Biochemist: The target is a CoA-binding protein from a Gemmatimonadota bacterium: MGEVHHIAVVGLSRNLEKPARRVPSYLAAKGYDVIPVNPNAERLLGRVSSPNLESVKGTIDLVLIFRPDADAGSLIEQAVHHPEKPAIWLQTGIRSVPEVDAARAEGRTVVQDLCIFRVHRALMD

The starting binder is a nanobody: QVQLQESGGGLVQAGGSLRLSCAASGHTKKLLNLGWFRQAPGKEREFVGAIQLIDDSTSYADSVKDRFTISRDNAKNTVYLEMNNLKPEDTAVYYCAARYGLRGTYNSPENYHYWGQGTQVTVSS

Co-folded model of the target and the binder:
């Protein structure tokens, strides 16, 4: 986690009560470059929001996904083919599709159904 | 600074088994993967398998799938490679390696930051 700097967050929420807002806010407060990806917002967390993952410019170390299972497979495939080869993280309650297995077979780091906030807290303890 | 120490290599008959160990020490909290690679004389270093330290998920090269198993002991910062049904073509120096970057692939040796000295495995006919 300390070596990660640029995090593209797909499905970052405007709603302050949702994990999809609270977890990225925690990461931003810890100094990570949180890049919001949400087509329905112009700005999030003081940053210009990208409409989709493909339009994010620059370095991406990690793609953090808060989208439902039905959307996750396409997002995993987009991240696998991204030239920066970022790691892929599916938040709590977002589970494996065949795309997780395929991404791992290509040597890509994929985490699913695990809260990055809890992992980060455990590493910083 | 991370130091890796392999052990458990040796001479074994075809069809036999060995267990290799990789003990990690130093600043290990940020490590993402521990991987096993091997190099036979005159060949390039090839991927054998890896474990993702966040969730213990494992991946293997096709040539060793179903014969080799990676596991770890979190309390001892040690990763094991259990090799079963060994064949003469498994003869190689086996290297343990560690990485902390999230980008790239865990099956590529250029993405690994720390390497052990290697342990010889020789499988006789």
């Amino acid at each position: 986690m300390g070596e990660v700097h640029h995090i593209a967050v797909v499905g970052l929420s405007r709603n302050l009560e949702k994990p999809a807002r609270r977890v990225p806010s925690y990461l931003a407060a810890k100094g990570y470059d949180v890049i919001p990806v949400n087509p329905n917002a112009e700005r999030l967390l003081g940053r210009v929001s990208s409409p989709n993952l493909e339009s994010v410019k620059g370095t991406i170390d990690l793609v953090l996904i808060f989208r439902p299972d039905a959307d996750a497979g396409s997002l995993i495939e987009q991240a696998v083919h991204h030239p920066e080869k970022p790691a892929i993280w599916l938040q709590t309650g977002i589970r494996s599709v065949p795309e997780v297995d395929a991404a791992r077979a290509e040597g890509r780091t994929v985490v699913q159904d695990l809260c990055i906030f809890r992992v980060h807290r455990a590493l910083m303890d | 600074q991370v130091q890796l120490q392999e052990s458990g290599g040796g001479l074994v008959q075809a069809g036999g088994s060995l267990r290799l160990s990789c003990a990690a020490s130093g600043h290990t909290k940020k490590l993402l993967n521990l991987g096993w690679f091997r190099q036979a004389p005159g060949k390039e270093r090839e991927f054998v398998g890896a474990i993702q330290l966040i969730d213990d998920s494992t991946s293997y090269a096709d040539s060793v799938k179903d014969r080799f198993t990676i596991s770890r002991d979190n309390a001892k910062n040690t990763v094991y490679l259990e090799m079963n049904n060994l064949k003469p073509e498994d003869t190689a120096v086996y290297y343990c390696a560690a990485r902390y970057g999230l980008r790239g692939t865990y099956n590529s040796p250029e993405n690994y930051h720390y390497w052990g000295q290697g342990t010889q495995v020789t499988v006789s006919s």

How does it sit?

Structural biologist: Every structure and binding effect we discuss is computed, not measured. Numbering runs sequentially along each chain, without an antibody scheme.

CDR3 makes most of the contacts. Its Tyr100 rests against target Glu3, Leu102 against target Val4, Ala87 and Thr109, and Arg103 forms salt bridges with target Asp61 and Glu84. Binder Gly104 and Tyr106 make backbone hydrogen bonds with target Lys85 and Gly107, respectively. In CDR2, Ile54 touches target Trp89, and Asp55 pairs with target Arg104.

Biochemist: What does L32G do in CDR1?

Structural biologist: It is predicted to bind better and becomes the running best. Neither residue makes a lasting target contact, so the effect is presumably indirect. Binder Gln52 gains packing against target Thr109, while binder Arg99 loses its hydrogen bond to that threonine and binder Leu102 leaves target Ala87. These shifts don't clearly explain the gain.

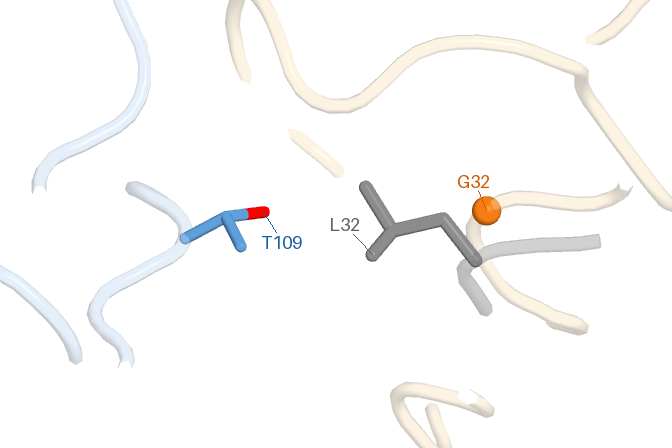
L32G with target Thr109, showing the old side chain in gray, the new residue in orange and the target in blue. In every panel, a dashed line is a polar contact in that particular model; some don't hold up in repeat predictions, and the text doesn't count them.

Biochemist: And adding Y106F in CDR3?

Structural biologist: That comes out ahead in the prediction and is kept. Removing the hydroxyl costs a hydrogen bond to the backbone of target Arg104, but the ring now packs against that residue. It retains its contacts with target Gly107, Arg108 and Thr109, suggesting that ring packing matters more here than the hydroxyl.

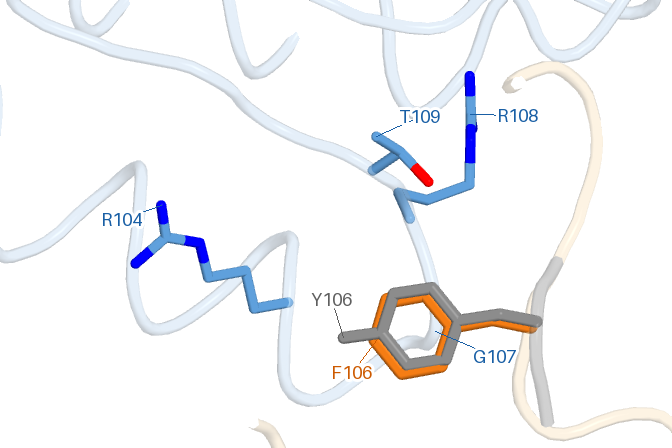
Y106F with target Arg104, Gly107, Arg108 and Thr109.

Biochemist: What about R103Y in the same loop?

Structural biologist: It is predicted to bind worse, so arginine stays. Tyrosine still lies against target Asp61 and Pro86, but loses the salt bridges to Asp61 and Glu84 and a hydrogen bond to the Glu84 backbone. This acidic patch probably prefers a positive charge.

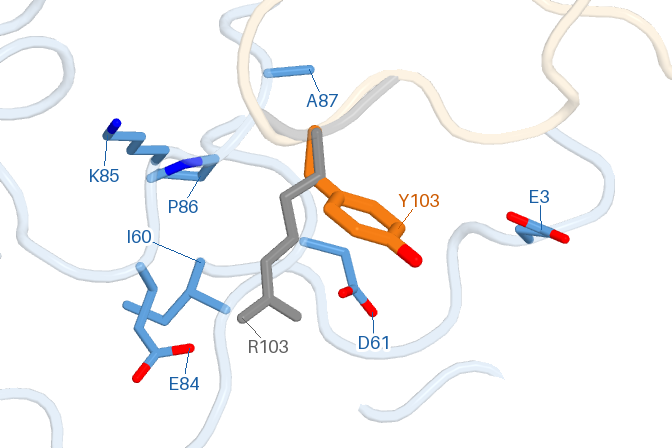
R103Y with target Asp61, Glu84 and Pro86.

Biochemist: How does K29R fare in CDR1?

Structural biologist: The prediction is about level, and the running best stands. Lysine has no consistent target contact, and arginine only grazes target Leu123 and Met124. Exchanging positive residues at the fringe seems to matter little.

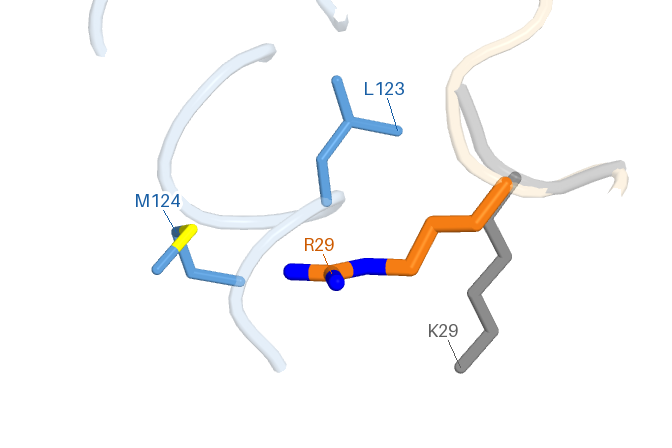
K29R with target Leu123 and Met124.

Biochemist: And R103I?

Structural biologist: This variant comes out behind in the prediction and is dropped. Isoleucine touches target Glu3 and Asp61, but a hydrocarbon side chain cannot replace arginine's salt bridges or hydrogen bond. Binder Tyr100 also loses contact with target Glu3.

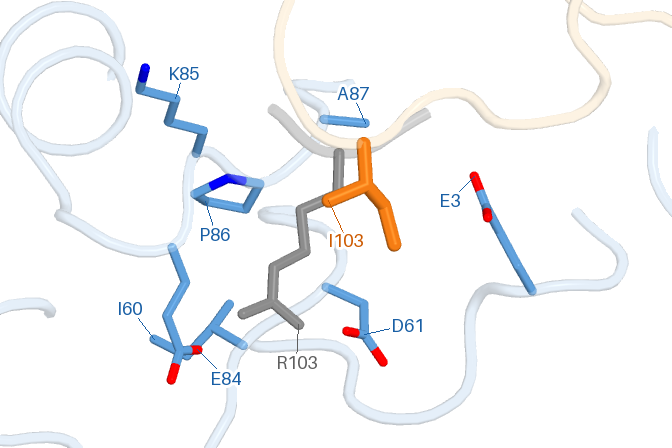
R103I with target Glu3, Asp61 and Glu84.

Biochemist: What happens with R103L?

Structural biologist: It is predicted to bind worse than the running best, which keeps Arg103. Leucine likewise meets target Glu3 and Asp61 with no charge to offer, and neighbouring binder Gly104 loses its backbone bond to target Lys85. The missing salt bridges are again the likely cause.

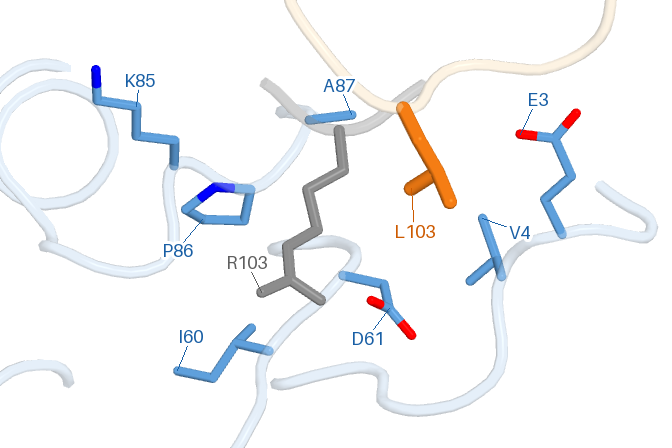
R103L with target Glu3, Asp61 and Lys85.

Biochemist: What about I54F+T105L, in CDR2 and CDR3?

Structural biologist: The pair falls behind in the prediction, and neither is kept. Binder residue 54 stays against target Trp89 but trades target Val119 for Val111. Binder residue 105 keeps target Gly107 and adds Arg108, while binder Asn107 loses its contact with Gly107. The larger side chains may fit less well, but neither can be singled out.

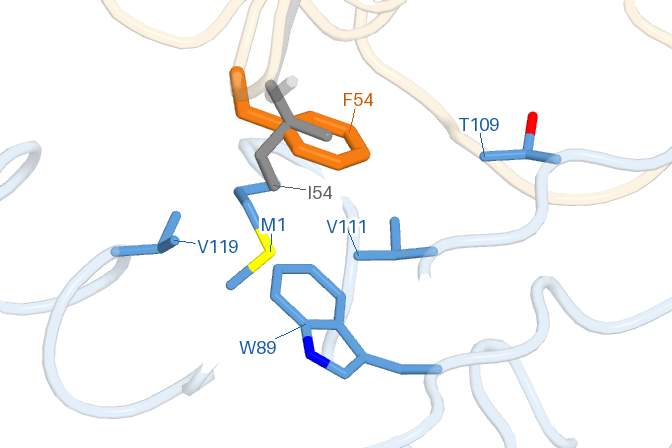
I54F with target Trp89, Val111 and Val119.

Biochemist: And F106T?

Structural biologist: It is predicted to bind far worse, so phenylalanine remains. Threonine keeps the backbone bond to target Gly107 and adds another hydrogen bond there, but the packing across target Arg104, Gly107, Arg108 and Thr109 disappears. A small polar group apparently cannot replace the ring's broad surface.

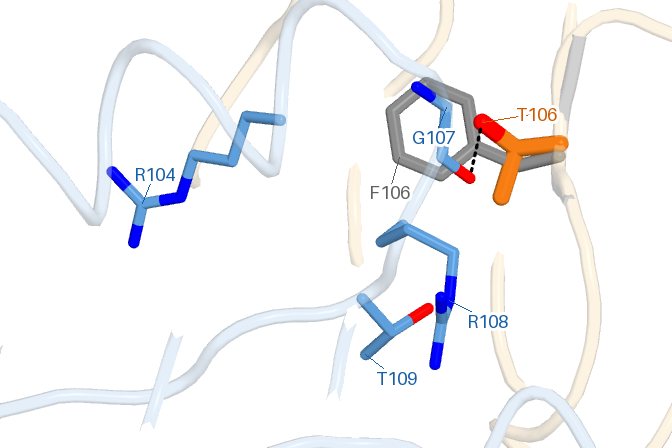
F106T with target Arg104, Gly107, Arg108 and Thr109.

Biochemist: What does Y100E do in CDR3?

Structural biologist: It comes out roughly even in the prediction and isn't adopted. Tyrosine's packing against target Glu3 gives way to a negative charge near that glutamate. One might expect repulsion to hurt, and the contacts don't explain why it is tolerated.

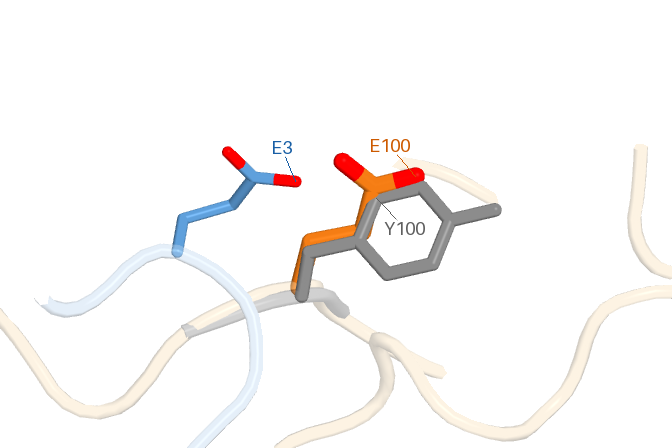
Y100E with target Glu3.

Biochemist: How about G104S in that loop?

Structural biologist: That lands far behind in the prediction, and glycine stays. The backbone bond to target Lys85 is lost and the nanobody repositions, with serine touching target Lys85 and Pro86 and hydrogen bonding to Arg108 and Thr109. Binder Leu102 loses its own bond to target Thr109. The original fit probably depends on glycine's small size or backbone freedom.

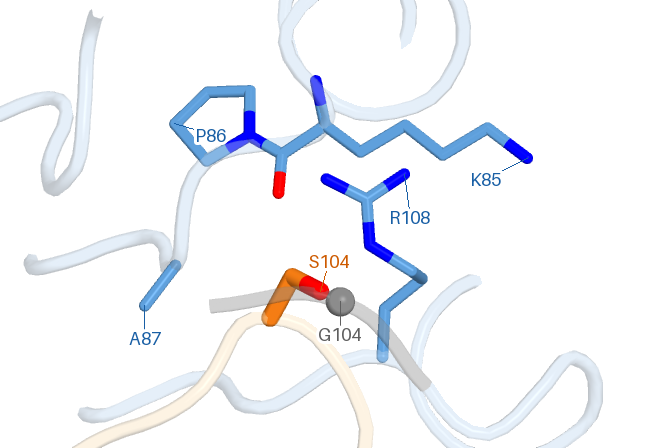
G104S with target Lys85, Pro86 and Arg108.

Biochemist: And D55Q in CDR2?

Structural biologist: Predicted binding is about the same, so the running best is unchanged. In that design, binder Asp55 only skims the target. Glutamine reaches target Val111 and Leu114 and bonds to the Gln112 backbone. Losses elsewhere may offset this, including binder Gln52's hydrogen bond to target Thr109.

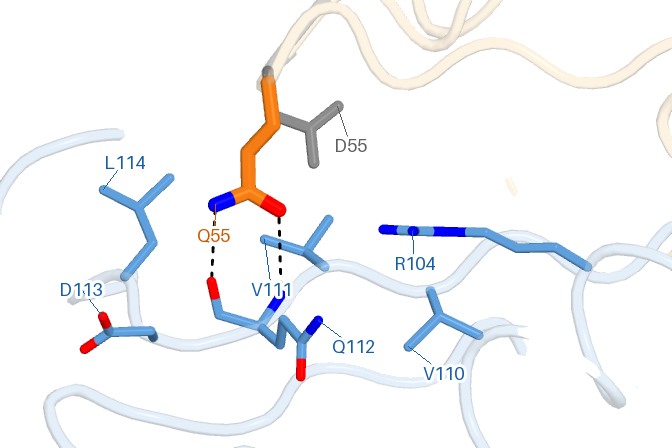
D55Q with target Val111, Gln112 and Leu114.

Biochemist: What about K30H+R103Y?

Structural biologist: The variant is predicted to bind worse and is set aside. In CDR1, Lys30 only brushes target Gly2, whereas histidine settles against target Leu123. But binder Tyr103 again lacks the salt bridges. Since R103Y alone also falls behind, it is the likely cause.

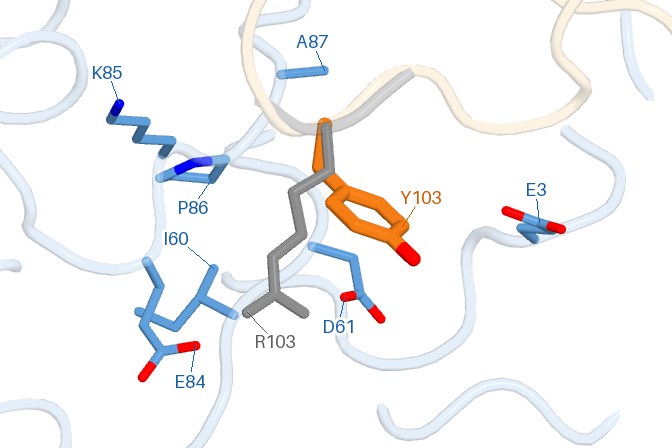
R103Y from this pair, with target Asp61, Glu84 and Pro86.

Biochemist: And S59T+G104S?

Structural biologist: Together they come out far behind in the prediction, and neither carries forward. In CDR2, Thr59 rests against target Arg104, which Ser59 scarcely reaches. However, the nanobody shifts again, and binder Leu102 loses its bond to target Thr109. The resemblance to G104S alone points to the loss of glycine.

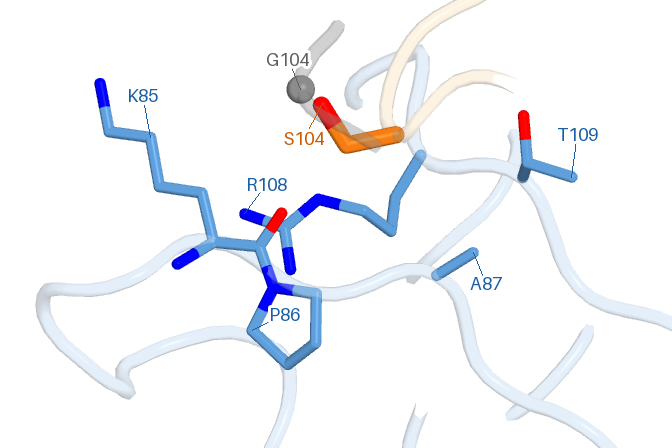
G104S from this pair, with target Lys85, Pro86 and Thr109.

Biochemist: What does L102D do in CDR3?

Structural biologist: It is predicted to bind far worse, so leucine is retained. Leucine sits against target Val4 and Thr109, with its backbone bonded to the latter. The variant has no reliable modelled placement, so its contacts are unknown. Burying a charge against this largely nonpolar spot is plausibly costly.

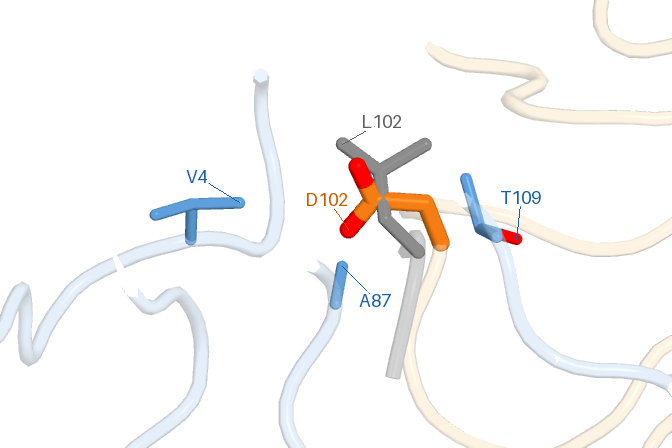
L102D overlaid on the running best's pose, with target Val4, Ala87 and Thr109.

Biochemist: And Y100V+G101A, just before it in the loop?

Structural biologist: This pair is predicted to bind better and becomes the running best. Binder Val100 keeps the packing against target Glu3 and adds a hydrogen bond between their backbones. Binder Ala101, like the glycine, hardly meets Glu3, and binder Leu102 loses its packing against target Thr109. The new bond may explain the gain, but neither change can be credited alone.

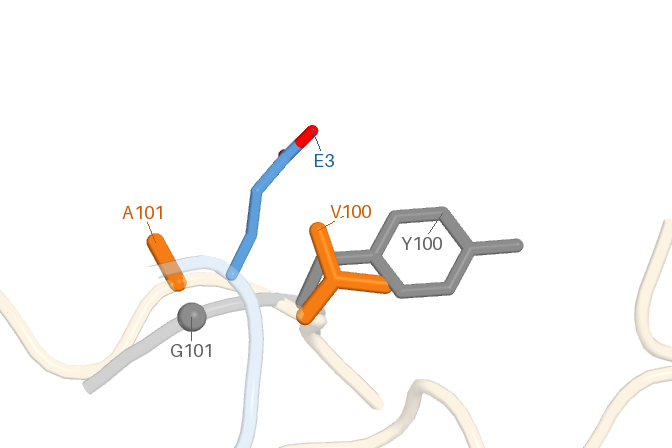
Y100V+G101A with target Glu3.

Biochemist: Which design is best overall?

Structural biologist: The one carrying L32G+Y100V+G101A+Y106F. It is predicted to bind far better than the start, with a confidently modelled interface.

Its sequence is: QVQLQESGGGLVQAGGSLRLSCAASGHTKKLGNLGWFRQAPGKEREFVGAIQLIDDSTSYADSVKDRFTISRDNAKNTVYLEMNNLKPEDTAVYYCAARVALRGTFNSPENYHYWGQGTQVTVSS

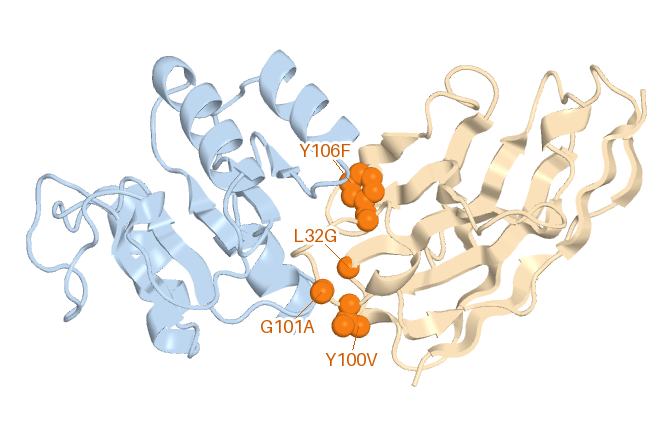
The final complex, with the target pale blue, the binder pale orange and side chains that differ from the start as orange spheres.

Biochemist: So what does this target want from a binder?

Structural biologist: The predictions favor an interface carried by CDR3. That means hydrophobic Leu102 against target Val4, positive Arg103 at target Asp61 and Glu84, Gly104 bonded to the backbone of target Lys85, and an aromatic ring at 106, preferably phenylalanine, across target Arg104 and Gly107 through Thr109. They also favor binder Val100 with Ala101 beside target Glu3, and glycine at binder position 32, for unclear reasons.

The changes tried alone at binder positions 29 and 55 make little predicted difference. The predictions disfavor uncharged replacements for binder Arg103 and the I54F+T105L pair, and most strongly aspartate at 102, serine at 104 and threonine at 106.